Nanobody swaps against holo-[acyl-carrier-protein] synthase

Target, holo-[acyl-carrier-protein] synthase: MILGIGTDLIEIARIARSVERYGESFLHRVYTEEEIAYCQRKKKNAAESFAARFAAKEAGAKALGTGISRGVALTEFAVTREPSGRPVLQFHGRAAEIAKAMGIARVSLSLTHTKEMAMAVVIVEGE

Starting nanobody, numbered sequentially rather than by an antibody scheme: QVQLQESGGGLVQAGGSLRLSCTTSGFFGLGAEMSWFRQAPGEEREFVGAIVPYLGLTDYADSVKGRFTISRDNAKNTFYLQMNSLKTEDTAVYYCAASARFGTYEAEEQDYWGQGTQVTVSS

Computed backbone of the complex, before any changes:
């Protein structure tokens, strides 16, 4: 049973502008160390990878609905990969507590982008 | 729907202080940015400062750095602009604005605006 769905669309250039405005501490407040390392290895595609992961975090937060509360950090929505390379979304900390309380058993993530925009869709399901 | 309402404007002598408030309603995304802009008569809206509430990150225009501070009270959905060491050049209508897109400097990139509050600094 679908318990929630979230989508987000973000300008890829937002990541670069946020680093210019707020410094590199922006990256560390939004992304896990593993996410930063992965995105930076993409070299010329780093901005696309950061933007897609930001969209995934926002989409994940939306999929949890009005259950989002103070103390939920963007790093608690972590994008990792299956051995196949397929991206997956994990909830940690307070986000994980909310997901457990909702009865979420499965999280589905899909990412896509153009030259200028990145998009994520998150579906959360119970048994 | 997001709504913004400013308060706290008024008349103050140069060198004085004033605190503006912006009360918000509705949901902002985790990367949402709240900004203060100001507009003197005959001028375009000028960026004053911004906060990304969920990240605790702030930025300010050079003309106000060290004098103005943005803070928040998440319990009341209220953002503040503390203005110290006010100058006559700070006289303007002050607006709070919000965007779902952090990293904005431009008035045209804001998604929501308040109605504005007048600040007048006398010599």
């Amino acid at each position: 049973m679908i318990l929630g769905i979230g989508t987000d669309l973000i300008e890829i250039a937002r990541i670069a502008r946020s680093v210019e405005r707020y410094g590199e501490s922006f990256l560390h407040r939004v992304y896990t160390e593993e996410e930063i390392a992965y995105c930076q290895r993409k070299k010329k595609n780093a901005a696309e990878s950061f933007a897609a992961r930001f969209a995934a975090k926002e989409a994940g937060a939306k999929a949890l609905g009005t259950g989002i509360s103070r103390g939920v950090a963007l790093t608690e929505f972590a994008v990792t990969r299956e051995p196949s390379g397929r991206p997956v979304l994990q909830f940690h900390g307070r986000a994980a507590e909310i997901a457990k309380a909702m009865g979420i058993a499965r999280v589905s993530l899909s990412l896509t982008h153009t030259k200028e925009m990145a998009m994520a869709v998150v579906i959360v399901e119970g048994e | 729907q997001v709504q913004l309402q400013e308060s706290g404007g008024g008349l103050v002598q140069a060198g004085g202080s004033l605190r503006l408030s912006c009360t918000t309603s509705g949901f902002f995304g985790l990367g949402a940015e709240m900004s203060w802009f100001r507009q003197a008569p005959g001028e375009e809206r000028e960026f004053v400062g911004a906060i990304v509430p969920y990240l605790g990150l702030t930025d300010y225009a050079d003309s106000v750095k060290g004098r103005f501070t943005i803070s928040r009270d998440n319990a009341k959905n209220t953002f503040y602009l503390q203005m110290n060491s006010l100058k006559t050049e700070d006289t303007a209508v002050y607006y709070c604005a919000a965007s779902a897109r952090f990293g904005t400097y431009e008035a045209e990139e804001q998604d929501y605006w308040g109605q504005g509050t007048q600040v007048t600094v006398s010599s």

Every structure here, and every gain or loss in binding, is a computational estimate rather than a measurement.

Round 1. Introduced into the starting binder, L55->R/L57->H is predicted to impair binding. Both CDR2 leucines lie against target F26 and R29, with L55 also reaching target V30 and L57 target Y22. The variant cannot be placed reliably. Polar replacements probably suit this largely hydrophobic patch poorly, and the arginine may be repelled by target R29. The start remains the running best.

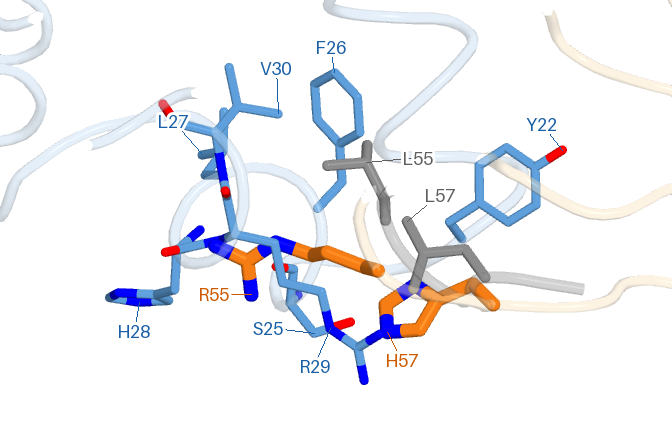
L55->R/L57->H laid onto the earlier pose, with old side chains gray, new ones orange, and target residues including Y22, F26, R29 and V30 blue. In every panel, a dashed line is a polar contact in that particular model; only those that persist from model to model count as bonds in the text.

Round 2. Edited by G29->L/G31->S/L57->F, the binder is expected to bind less strongly. Beforehand, CDR1 G29 grazes target E58, the G31 backbone hydrogen-bonds to it, and L57 rests on target Y22, F26 and R29. No dependable pose emerges afterward. Added bulk may crowd either loop, but no single swap can be blamed, and the set is dropped.

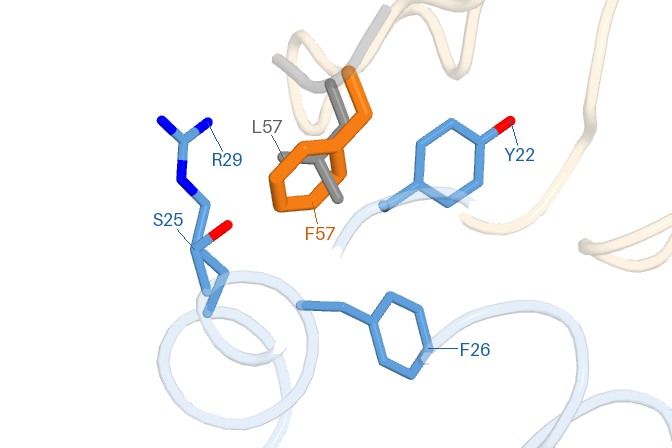
L57->F beside target Y22, S25, F26 and R29.

Round 3. G31->S alone: probably a better binder, by prediction. Where glycine offers a backbone hydrogen bond to target E58, serine hydrogen-bonds to E58 and also sits against target F54. Binder L30 loses its backbone bond to E58, while binder G103 gains one to target S18 and binder R101 nears the like-charged target K62. A small side chain seems to fill available space here. This becomes the running best.

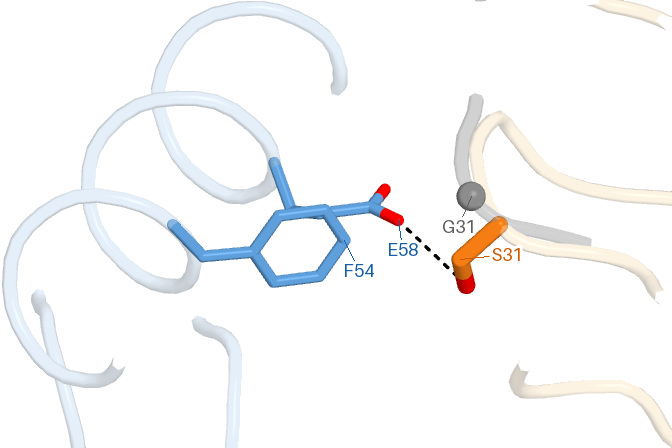
G31->S beside target F54 and E58.

Round 4. For L30->N/L55->D, predicted affinity is sharply down. In the running best, L30 contacts target E58, I68 and L74, and L55 covers target F26, R29 and V30. The variant has no trustworthy pose. Both replacements are roughly leucine-sized but polar, so the likely cost is lost hydrophobic burial. Neither is kept.

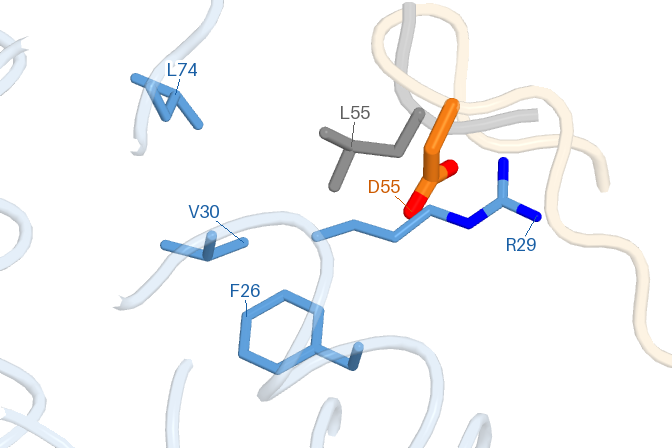
L55->D laid onto the earlier pose, near target F26, R29, V30 and L74.

Round 5. L57->F/D59->T is worth a look, because it greatly impairs modelled binding. Binder L57 nestles among target Y22, S25, F26 and R29, while binder D59 touches target Y22 and forms a salt bridge with target R21. The new pose is uncertain, but threonine cannot supply that charge pair, and phenylalanine may be too large for the leucine's place. The running best stands.

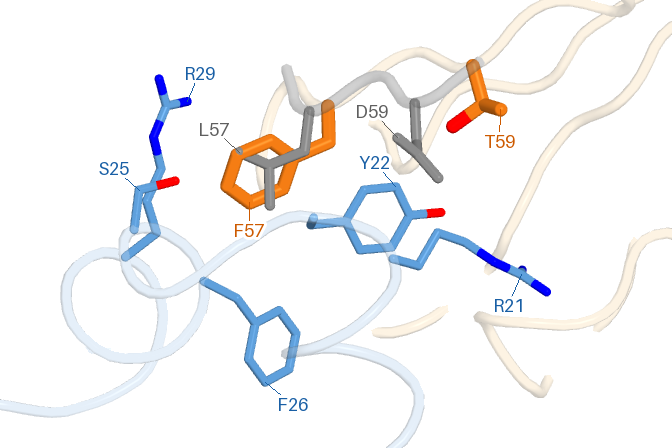
L57->F/D59->T beside target R21, Y22, S25, F26 and R29.

Round 6. Once G103->L is made, the predicted interaction is severely undermined. This CDR3 glycine hydrogen-bonds through its backbone to R17 and S18 on a target helix. With leucine, the binder finds no convincing placement. The close approach may depend on glycine's small size or backbone freedom, and glycine stays.

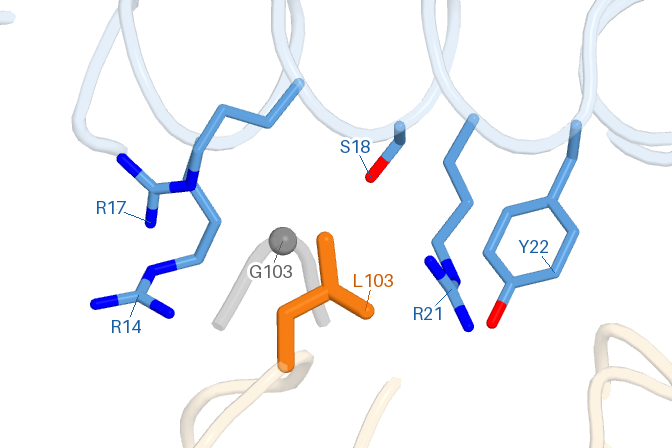
G103->L beside target R14, R17, S18, R21 and Y22.

Round 7. Introduced into the running best, G103->Y is predicted to impair binding severely. The same backbone bonds to target R17 and S18 are at stake, and again no reliable pose results. An aromatic ring with a hydroxyl also fails here, which suggests a problem of space or loop shape. The swap is discarded.

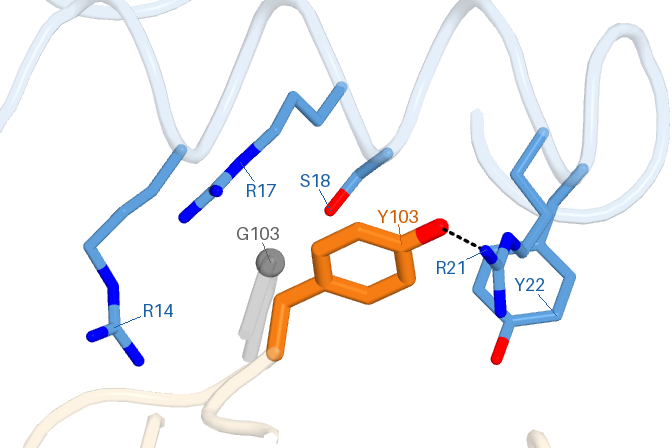
G103->Y beside target R14, R17, S18, R21 and Y22.

Round 8. Edited by G56->Y/T58->I/Y105->D, the binder is expected to hold the target less strongly. Binder position 56 goes from grazing target R29 to a backbone hydrogen bond with it, and position 58 only brushes target Y22 either way. Binder Y105 leans on target R17, whereas D105 scarcely reaches target R21. Binder Y54 also comes away from target I68. Lost packing may outweigh the new bond, and none of the three is kept.

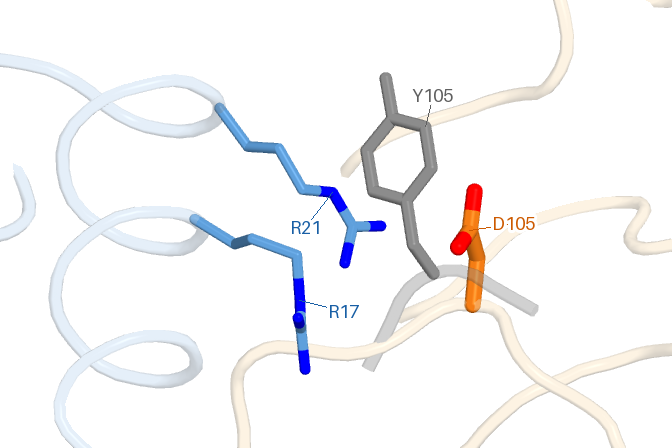
Y105->D beside target R17 and R21.

Round 9. G29->S/Y105->R: probably a better binder, as computed. Binder position 29, previously without steady contact, now brushes target E58. Position 105 gives up packing on target R17 and puts its new positive charge near target R21. Binder G103 gains a backbone bond to R21 and binder R101 leaves target K62, but binder S31 loses its bond to E58 and binder F47 its contact with R21. These mixed changes do not clearly explain the gain. Both swaps join S31 in the running best.

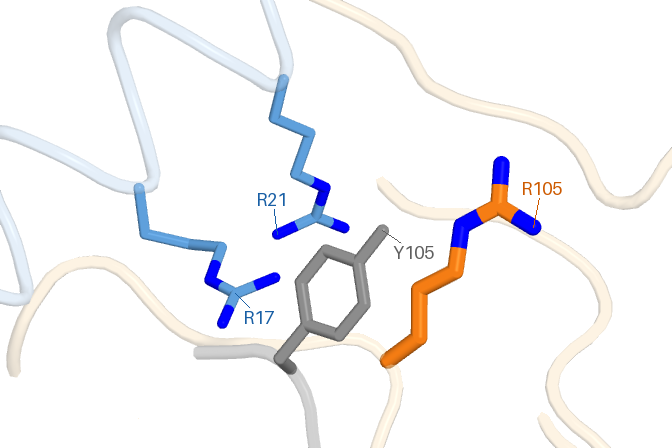
Y105->R beside target R17 and R21.

Round 10. For V52->I/G103->L, computed affinity is far down. Binder position 52 rests on target Y22 with either side chain. L103 presses on target S18 in place of glycine's backbone bond to target R21, and binder R101 loses both its salt bridge to target D8 and its packing on target R14. Given round 6, the leucine is the likelier cause. The pair is dropped.

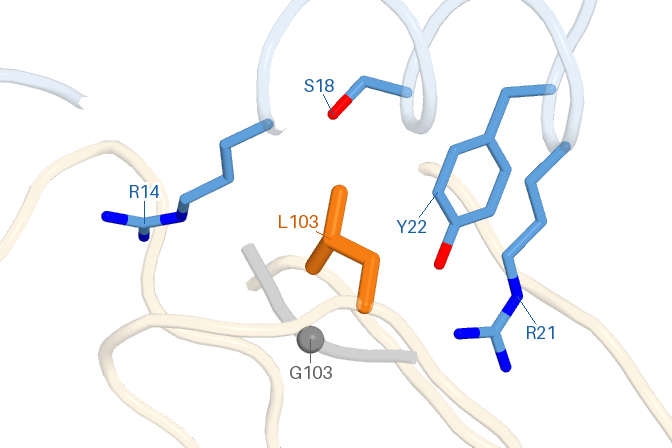
G103->L beside target R14, S18, R21 and Y22.

Round 11. Y54->F/L57->I merits a look, because it is predicted to weaken binding greatly. Binder Y54 lies on target I68 and hydrogen-bonds to its backbone; the phenylalanine, lacking the hydroxyl, instead meets target F26, V30 and L74. Binder I57 keeps target Y22 but loses S25, F26 and R29. The pose shifts, adding CDR1 contacts but breaking the bonds from binder E33 to target R21 and Y22. The hydroxyl, the leucine's shape or both may hold CDR2 in register, and both original residues stay.

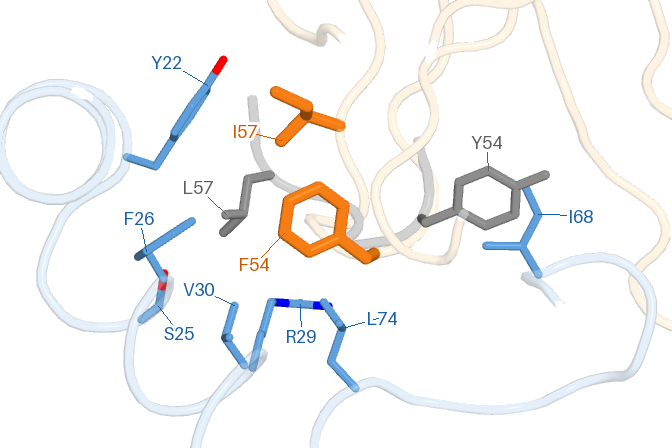
Y54->F/L57->I among target Y22, S25, F26, R29, V30, I68 and L74.

Round 12. Once F28->I/V52->I/G56->D is made, the modelled interaction is strengthened. Direct contacts are unchanged: binder position 28 has no steady partner, 52 lies on target Y22, and 56 keeps its backbone bond to target R29. Elsewhere, binder Y54 gains a hydrogen bond to the target V72 backbone and binder S99 one to target R14, while binder D59 loses packing on target R21. Subtle loop adjustment, or aspartate's charge near R29, may help, though no swap can take sole credit. All three enter the running best.

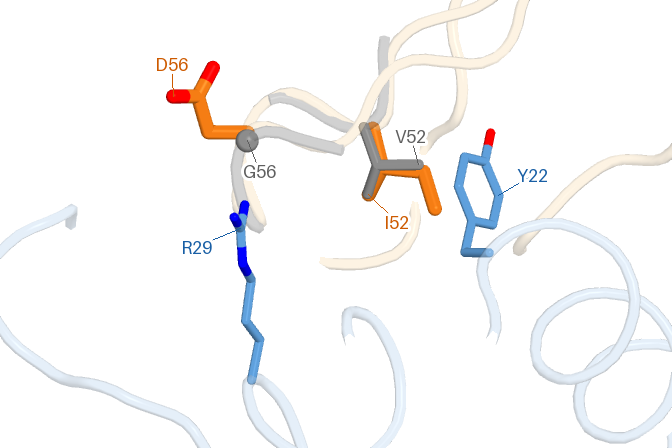
V52->I/G56->D beside target Y22 and R29.

Round 13. Introduced into this updated binder, G103->L is predicted to impair binding heavily. Leucine trades the backbone bond to target R21 for packing on target S18 and Y22. Binder F27 and I28 pick up contacts around target K62, G67 and I68, but binder L30, Y54 and L55 lose theirs with target E58, V72 and V30, respectively. The disturbance appears to spread well beyond CDR3, and the swap is rejected.

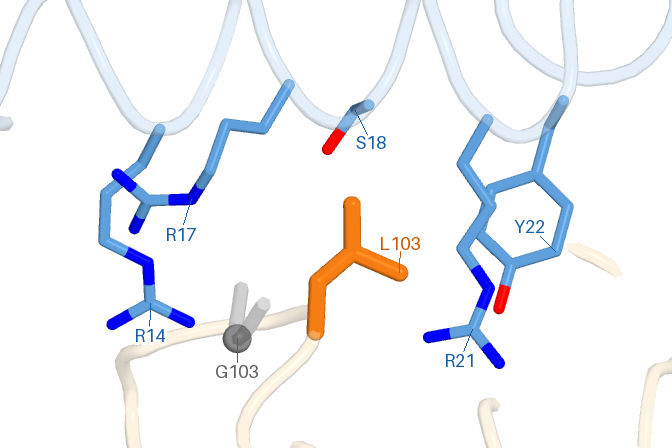
G103->L among target R14, R17, S18, R21 and Y22.

Round 14. Edited by L30->I/R101->S/G103->L, the binder is expected to bind far less strongly. In a shifted pose, position 30 keeps target L74 but exchanges target F54, E58 and I68 for A61, G67 and F77. Binder S101 merely grazes target R14, lacking arginine's links to target D8, L9 and I10. Binder L103 lies on target R21 and Y22 without glycine's backbone bond, and binder E33 loses its salt bridge. Since G103->L is damaging alone, the other swaps cannot be judged separately. None is carried forward.

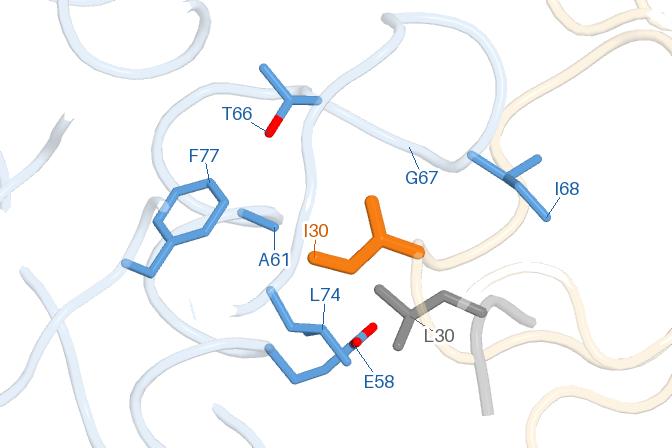
L30->I among target E58, A61, T66, G67, I68, L74 and F77.

Round 15. G103->R: probably a much worse binder, by prediction. Glycine's backbone bonds to target R21, whereas the arginine variant cannot be positioned with confidence. Repulsion from this arginine-rich helix may contribute, but bulk or lost flexibility would also account for leucine and tyrosine. The running best is unchanged.

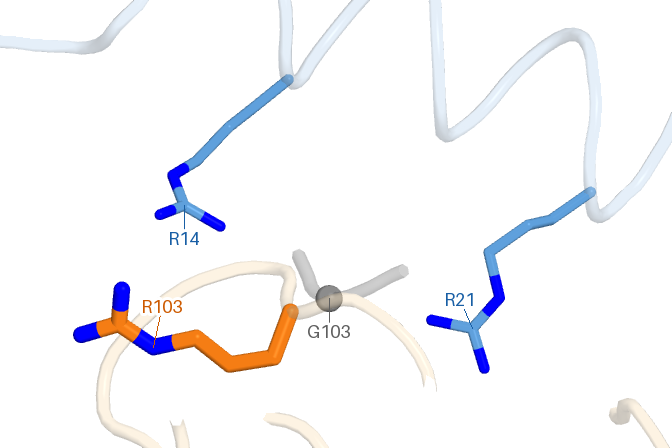
G103->R beside target R14 and R21.

Round 16. For A100->E/G103->L, predicted affinity is steeply down. Binder A100 has no steady contact, and glutamate only skims target R14. L103 again meets target S18 and Y22 instead of bonding to R21. The pose moves, costing binder E33 its salt bridge to R21 and binder Y54 its bond to target V72. The added negative charge does not rescue the leucine, and both swaps are dropped.

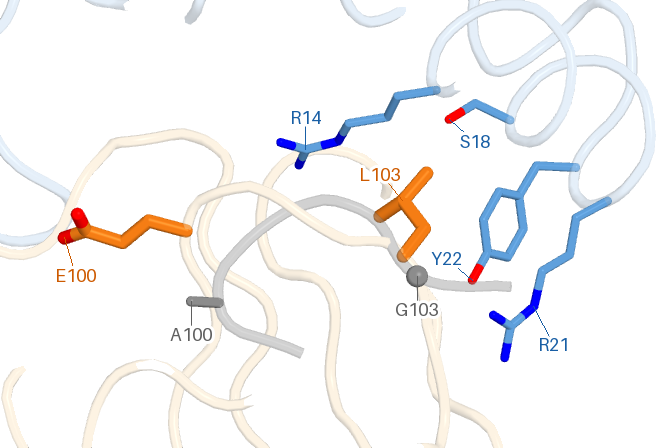
A100->E/G103->L beside target R14, S18, R21 and Y22.

The overall best is the round 12 design, carrying F28->I/G29->S/G31->S/V52->I/G56->D/Y105->R. It is predicted to bind far better than the start, with moderate confidence in the modelled interface.

Final sequence: QVQLQESGGGLVQAGGSLRLSCTTSGFISLSAEMSWFRQAPGEEREFVGAIIPYLDLTDYADSVKGRFTISRDNAKNTFYLQMNSLKTEDTAVYYCAASARFGTREAEEQDYWGQGTQVTVSS

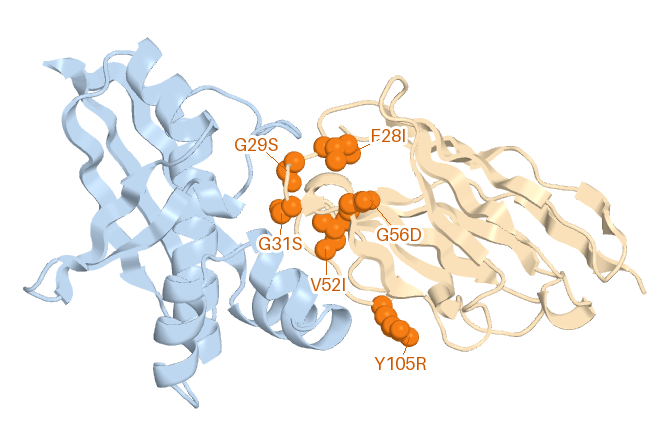
The final complex, with the target pale blue, the binder pale orange, and side chains that differ from the start as orange spheres.

Against this target, the predictions favor hydrophobic contacts edged with charge pairs. Binder I52, L55 and L57 cover the patch formed by target Y22, F26, R29 and V30. Binder L30 reaches target F54, I68 and L74, and binder F102 lies against target I10, I15, F26 and F54. Tyrosine at binder 54 both packs on the target's I68 loop and bonds to its backbone. Acidic binder E33 and D59 pair with target R21, and binder R101 with target D8.

They also favor serine at binder 31, the only gain traced to a single swap; the other retained swaps are supported only in groups. Above all, they favor glycine at 103, where leucine, tyrosine and arginine each cause a large predicted loss. On the less direct evidence of combined swaps, they argue against making the leucines at 30 and 55 polar, replacing L57, removing the Y54 hydroxyl, or giving up the charges at 59 and 101.